# Mutating a minibinder against an MBL fold metallo-hydrolase

A tryptophan beside a cluster of loop histidines is the landmark of this site on the MBL fold metallo-hydrolase from Cupriavidus campinensis. The site also takes in a largely hydrophobic stretch of strands and a patch of arginines. All structures and binding outcomes described here come from computation, with nothing measured at the bench.

Target sequence: MVPSHYATRIGDIEVMVISDGAIPVPANVLGTNVDSAVRDAALRGRFLPDVIDWGLNVVVVRSGGRTILIDAGMGSEMPESTRTGRLALRLKGAGIHPGTVTDVIATHIHMDHIGGLLDERLRSQMRPDLRVHVSHTDVEFFESPDFSHNTFNGIQDIIRTSARNFLDAYKSELRPFDKECQVAPGVVVTLTGGHTPGHSMVRVASGGNG

Starting minibinder, 73 residues: SSSVELDIYTFFSVFFDGDGNPDLAFSSLLLERRDGELYPIVVRPERDPDTGEEYLYVYIYKDGKLVLKERRR

Backbone model:
Amino acid sequence: MVPSHYATRIGDIEVMVISDGAIPVPANVLGTNVDSAVRDAALRGRFLPDVIDWGLNVVVVRSGGRTILIDAGMGSEMPESTRTGRLALRLKGAGIHPGTVTDVIATHIHMDHIGGLLDERLRSQMRPDLRVHVSHTDVEFFESPDFSHNTFNGIQDIIRTSARNFLDAYKSELRPFDKECQVAPGVVVTLTGGHTPGHSMVRVASGGNG
Amino acid sequence: SSSVELDIYTFFSVFFDGDGNPDLAFSSLLLERRDGELYPIVVRPERDPDTGEEYLYVYIYKDGKLVLKERRR
């Protein structure tokens, strides 16, 4: 009875989006450097100023016998966030046992993207040979973070503490990469920078028309 | 027949000024690249205001605009 997910395929590669939940935020507090075509296509009338839900999604990719989580949600890293930390339940509802996850890709080291890896509801079920892929740039930055240029609306201490706990807890599982890493056939994580110094995106590619 | 690629961003937000392009917050953007063309897929959890239940809303690019394709429970 857990909420459904969005699923699609790229050739033989399965892609599934599972929600960890949402954070209510005031409209107009967020910015980005994303493709302007997406920005221009947004529906104008539905965006009147009010509180909007900032979604926390996890993407599951299956390729070459690998089951890959892209991020892991909030976990319990922000107790005031009552509508997040739902990944463990929703993976189960989608038929994905955490022990089948072979790889995690952390797109960046913020508590709302790595927090589920610190949550025992998920962590206790992860396999001992798990690989955790994260940009070397983010690992370096979050060892001694400089928040002088961004206060993160006053939550920088939570970010700092969660990052330290994540790096300590997963020290032996970490697989840092410089520019990019092929995690599975057709699945590549690539450094983009921007939001954090080591922010990354994932490309899924399959050849030919089916 | 070229390959199809999917670029996956699990952190995505759009900020527009107040001149008729209000702010958007999305957590995931999938950019499907097909023969050099981009087809955005936007996935956003939203709460139904009447029931309080959360659904996953999926928008696709169609006929020059983002339209709701489905609501997943």

The binder's first strand pairs with a target strand: binder Leu6 and Ile8 form backbone hydrogen bonds with target Val204 and Val202. The following loop reaches the histidines, and later strands cover target Tyr6 and Val17. Each variant is made from the best design so far, called the parent, and compared with it. Mutations always refer to the binder.

## G20Y/L30M

G20Y/L30M is predicted to diminish binding sharply. In the parent, loop residue Gly20 grazes target Arg44, and Leu30 in strand 4 rests on target Val17. The variant has no reliable placement on the target. Tyrosine may restrict a loop that needs glycine's flexibility, or methionine may fit the valine less well.

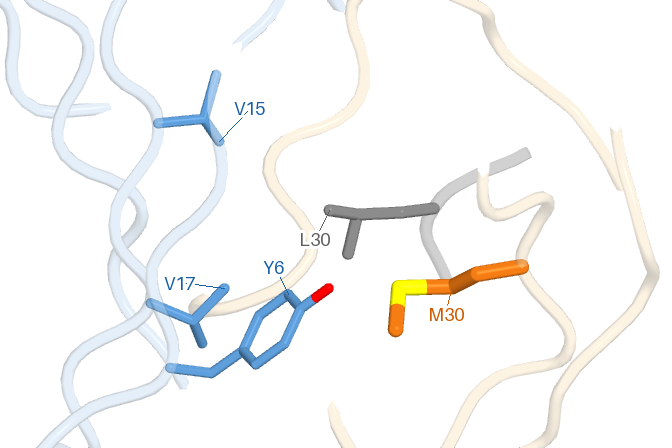
L30M laid onto the parent's pose near target Tyr6, Val15 and Val17, with the old side chain gray, the new one orange and target residues blue. The close-ups each come from a single predicted structure, whose polar contacts are dashed; the text counts only contacts that most of the models share.

## V14Y/R44E

Predicted binding is greatly diminished by V14Y/R44E. Binder Val14 in strand 2 has no lasting target contact, and binder Arg44 in strand 5 only brushes target Ile52 and Asp53. Glutamate might repel that aspartate, but with no dependable model of the new complex, the contacts explain little.

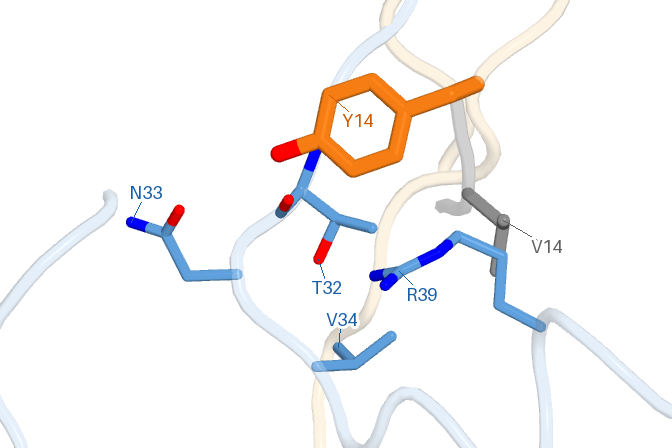
V14Y laid onto the parent's pose, with target Thr32, Asn33, Val34 and Arg39.

## F11Y/L38F

Together, F11Y/L38F are predicted to diminish binding severely. The parent's Phe11, in the loop after strand 1, nestles against target Trp54, His108, His113 and His195, while its Leu38 in strand 5 makes no steady contact. The variant's position is uncertain. An added hydroxyl may be hard to accommodate among those rings, though the bulkier residue 38 could also disturb the binder.

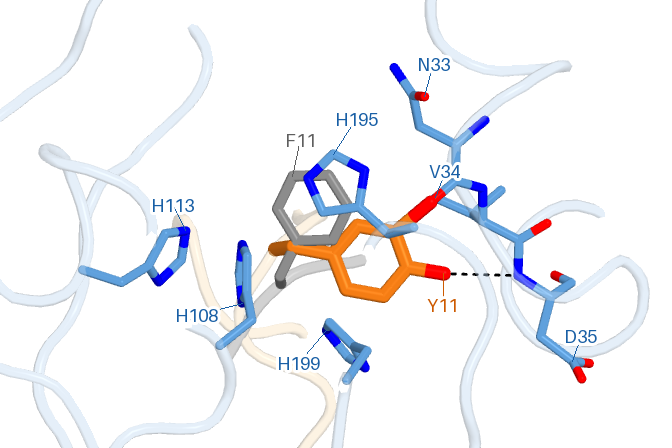
F11Y with target residues including His108, His113, His195 and His199.

## T10Y/F16D/L56M

With T10Y/F16D/L56M, binding is expected to diminish steeply. Binder Thr10 hydrogen bonds to target Asp71 and Thr107, in a space that probably cannot hold tyrosine. The parent also sets Phe16 (strand 2) against target Ala42, and Leu56 (strand 6) against target His5 and Tyr6. No convincing complex emerges, and any of the mutations could contribute.

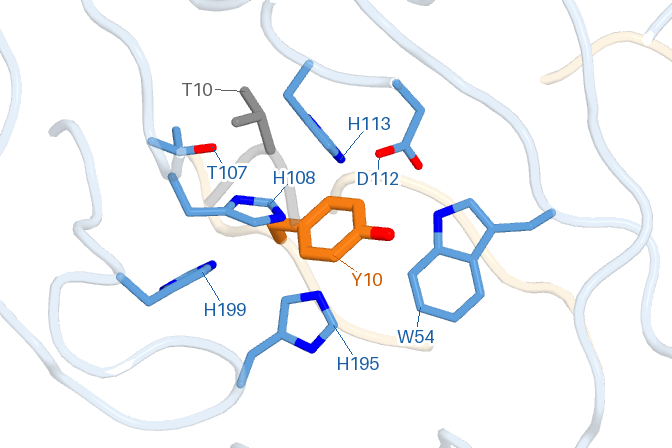
T10Y with target residues including Trp54, Thr107, His113 and His199.

## D7N/I41V/R73K

D7N/I41V/R73K greatly diminishes predicted binding. Binder Asp7 in strand 1 lies on target Met201 and forms a salt bridge with Arg203, which neutral asparagine cannot reproduce. Valine shortens binder Ile41, a strand 5 contact with target Tyr6, while the binder's terminal Arg73 bonds to target Ser4 through its backbone. The variant cannot be placed reliably, and lost charge and lost packing are both plausible causes.

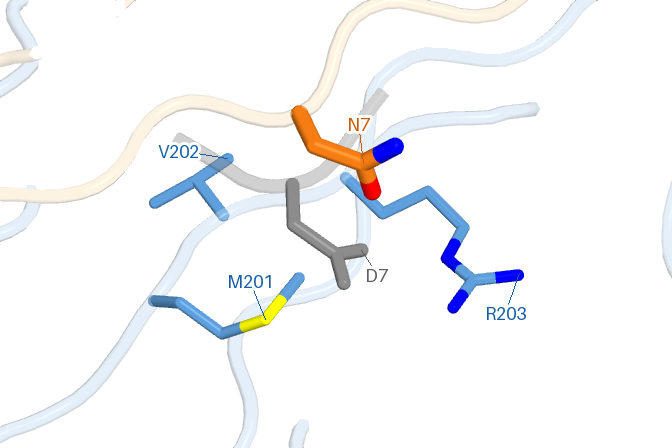
D7N with target Met201, Val202 and Arg203.

## I8A/F16Y/R47K

The prediction for I8A/F16Y/R47K is heavily diminished binding. Binder Ile8 fits against target Val59, Ile70 and Val202, where alanine would probably leave a cavity. The other mutations add a hydroxyl near target Ala42 and keep a strand 5 positive charge near target Arg83. The new interface is unresolved, so the cavity is only a suspect.

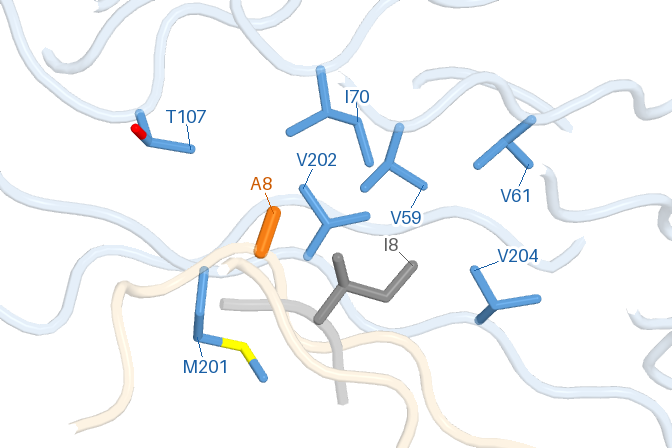
I8A laid onto the parent's pose, with target residues including Val59, Ile70 and Val202.

## L38P/E54K

L38P/E54K is predicted to diminish binding. The parent's Glu54 in strand 6 forms salt bridges with target Arg83, Arg86 and Arg90, so lysine likely turns attraction into repulsion. Proline could also disrupt strand 5 by removing a backbone hydrogen bond donor. The variant settles into no clear binding mode.

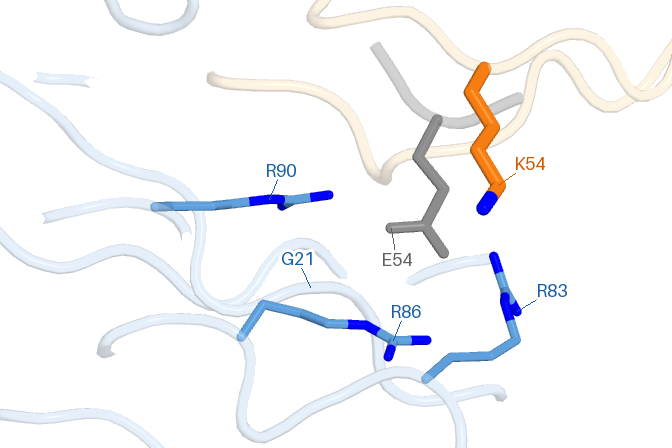
E54K with target Gly21, Arg83, Arg86 and Arg90.

## F12L/P22D/E32L

F12L/P22D/E32L leaves predicted binding about the same. Binder loop residue 12 gives up a glancing contact with target Trp54, loop residue 22 has no steady partner in either form, and residue 32 in strand 4 still skims target Ile10. Little changes at the interface, and the parent is kept.

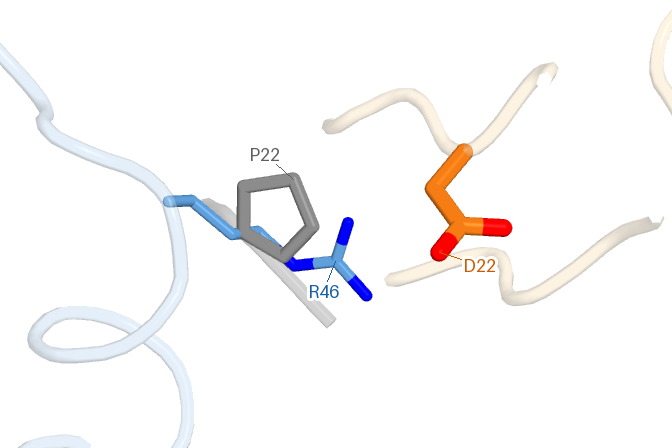
P22D and target Arg46, with the old binder laid onto the new pose.

## F11L/R44W

Binding is predicted to diminish drastically with F11L/R44W. Leucine removes the binder's aromatic ring from among target Trp54 and the histidines, while tryptophan adds bulk where arginine hardly reaches target Ile52 and Asp53. Either could explain why the variant finds no well-defined position.

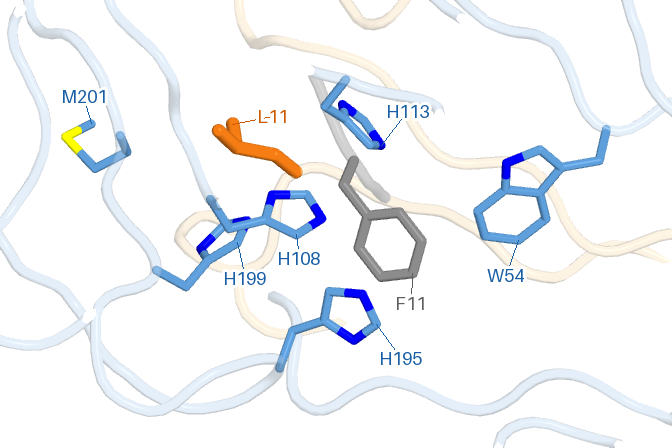
F11L laid onto the parent's pose, with target residues including Trp54, His108, His113 and His195.

## Y9F/F16P

For Y9F/F16P, computed binding is sharply diminished. Binder Tyr9 in strand 1 lies against target Met201, and binder Phe16 against target Ala42. Proline may distort strand 2, but the lost tyrosine hydroxyl could matter too, and there is no trustworthy complex to inspect.

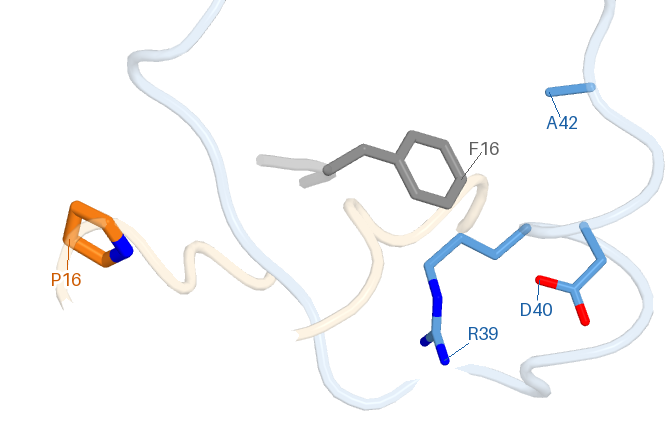
F16P laid onto the parent's pose, with target Arg39, Asp40 and Ala42.

## S13M/F16E/S28N

S13M/F16E/S28N is expected to diminish binding. In the parent, Ser13 in strand 2 touches target Trp54, and loop residue Ser28 hydrogen bonds to target Asn57. Larger side chains may crowd both spots, while glutamate puts a charge where a ring meets target Ala42. Where the variant sits is unclear.

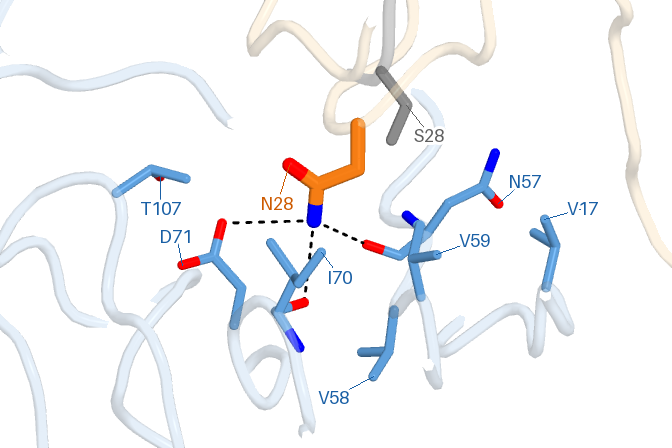
S28N with target residues including Asn57, Val59, Ile70 and Asp71.

## D23E/V43I

Predicted binding is essentially unchanged by D23E/V43I. Binder residue 23 in strand 3 has no steady target contact before or after. In strand 5, Ile43 keeps valine's packing against target Tyr6 and Val17 and its backbone hydrogen bond to Asn57. A slightly larger branched side chain seems tolerated, and the starting design remains the parent.

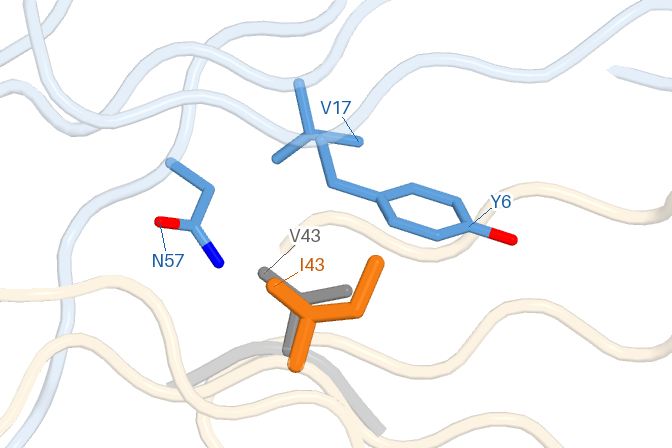
V43I with target Tyr6, Val17 and Asn57.

## F12P/P45E

F12P/P45E is predicted to boost binding greatly. The parent's Pro45 in strand 5 simply rests on target Gly55, whereas Glu45 hydrogen bonds to target Ser19, contacts Gly21 and forms salt bridges with Arg86 and Arg90. Binder Pro12 sits against target Trp54 and His195, where phenylalanine only grazes the tryptophan.

The binder shifts, so its Ile8 leaves target Ile70 and stops packing against Val202, and its Phe11 leaves target Trp54. Better charge pairing and a stiffer loop plausibly outweigh those losses, though neither mutation is tested alone. Both are carried forward in the new parent.

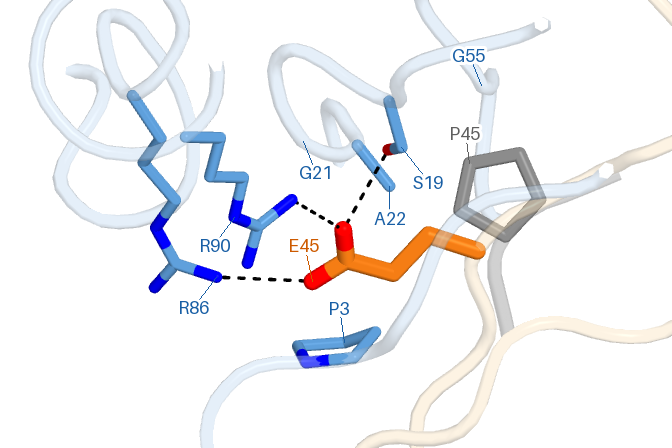
P45E with target residues including Ser19, Gly21, Arg86 and Arg90.

## N21H/S28K

N21H/S28K severely diminishes modelled binding. Binder loop residue Asn21 has no regular target partner, but Ser28 hydrogen bonds to target Asn57. The variant has no reliable placement. Since the earlier variant containing S28N also loses ground, this position may need a small side chain.

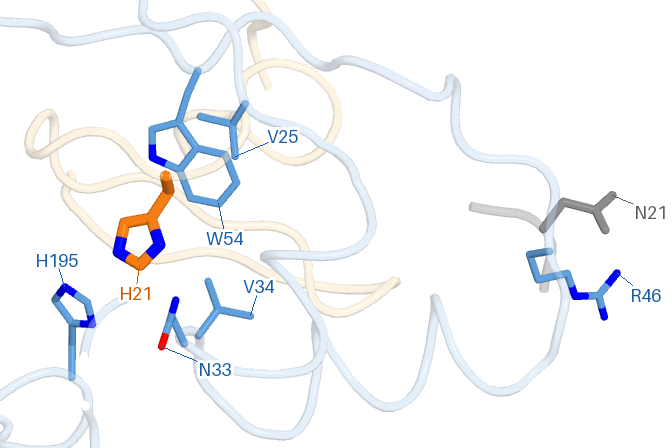
N21H laid onto the parent's pose, with target residues including Val25, Asn33, Val34 and Arg46.

## T10S/S27N/R72K

With T10S/S27N/R72K comes a predicted boost in binding. Binder Ser10 keeps the hydrogen bond to target Asp71, exchanges the one to Thr107 for one to His113, and adds a backbone bond to His199. Binder loop residue Asn27 gains a hydrogen bond to target Trp54 while retaining serine's packing there and its bond to the Gly55 backbone. In strand 7, Lys72 keeps the bond to the backbone of target His5 and adds contact with Ser4.

Dropping threonine's methyl may let the loop settle among the histidines, and asparagine's longer reach may suit the tryptophan, but the credit cannot be divided. This variant becomes the parent.

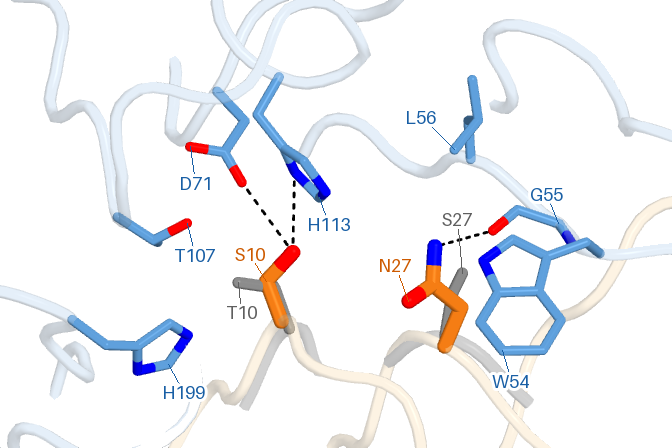
T10S and S27N with target residues including Trp54, Gly55, Asp71, His113 and His199.

## F11L/V43W

F11L/V43W is predicted to diminish binding steeply. Binder Leu11 still touches target His195 and His199, and binder Trp43 still covers target Tyr6 and Val17, but its backbone bond to Asn57 is gone.

As the binder moves, its Leu6 loses target Val15, its Ser10 loses the bond to target His113, and its Pro12 loses target His195. New contacts from binder Ile8, Ser10 and Pro22 to target Val202, Thr107 and Ala27, respectively, apparently fail to compensate. Tryptophan may be too large for a spot that accepts valine or isoleucine, although F11L could share the blame.

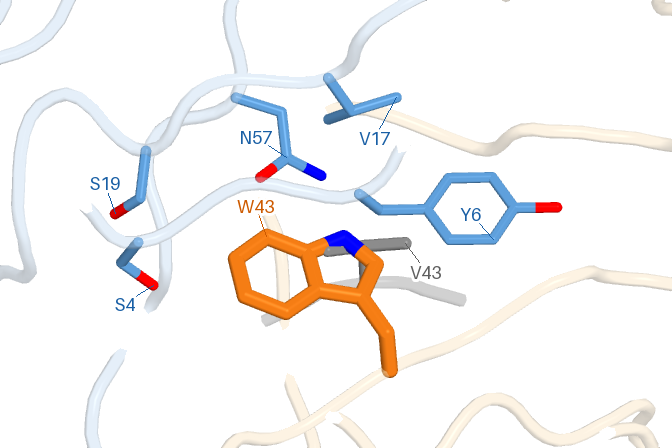
V43W with target Ser4, Tyr6, Val17, Ser19 and Asn57.

## S2R/I8L/Y9F

Expected binding is greatly diminished with S2R/I8L/Y9F. Near the binder's N terminus, Arg2 gains contact with target Ile10 and a bond to the Arg9 backbone, where serine has no steady partner. Binder Leu8 keeps target Val59 and Ile70 and reaches Asp71, but loses the backbone pairing with Val202. Binder Phe9 leaves target Met201 and only skims the histidines.

The binder shifts, and its Lys72 now leans on target His5. Strand 1 seems to slip from its pairing, a loss that contacts near the chain ends do not repay.

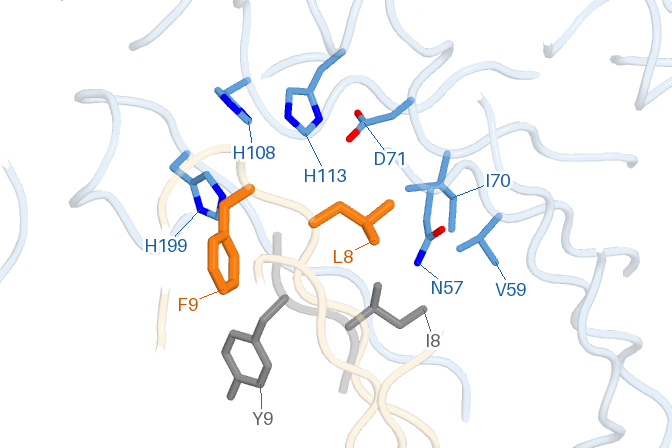
I8L and Y9F with target residues including Val59, Ile70, Asp71 and His113, with the old binder laid onto the new pose.

## The final design: T10S/F12P/S27N/P45E/R72K

The best design overall combines F12P/P45E with T10S/S27N/R72K and is predicted to bind far better than the start, with a confidently modelled interface.

Final sequence: SSSVELDIYSFPSVFFDGDGNPDLAFNSLLLERRDGELYPIVVREERDPDTGEEYLYVYIYKDGKLVLKERKR

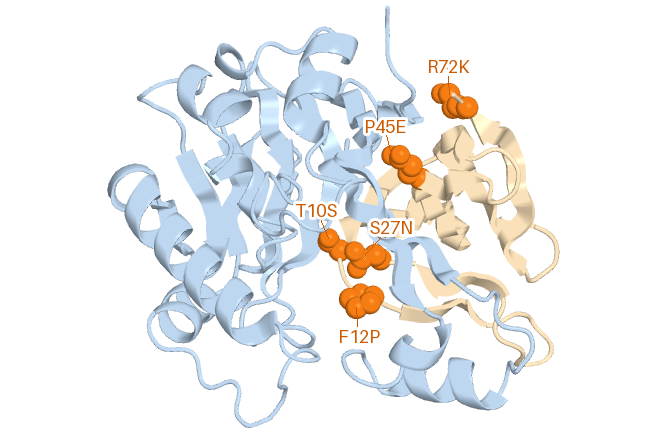
The whole final complex, with the target pale blue, the binder pale orange and side chains that differ from the start as orange spheres.

## What this target wants

The predictions favor an intact first strand paired with target Val202 and Val204. Along it, binder Leu6 and Ile8 supply hydrophobic packing, Tyr9 covers target Met201, and acidic residues at 5 and 7 face target Arg203. In the next loop they favor a small hydroxyl side chain at 10, phenylalanine at 11 and proline at 12, fitted against the target's histidines and Trp54.

Elsewhere, the favored binder offers Asn27 to target Trp54, a small Ser28 to target Asn57, and moderate aliphatic side chains at 30 and 43 to target Tyr6 and Val17. Glutamates at 45 and 54 complement the target's arginine patch, and Lys72 meets its N-terminal segment.

Because every variant combines mutations, preferences at single positions remain inferences. With that limit, the predictions argue against bulky residues at binder positions 10, 28 and 43, reshaping Ile8 or Phe11, adding proline within strands, and placing lysine opposite target Arg83, Arg86 and Arg90.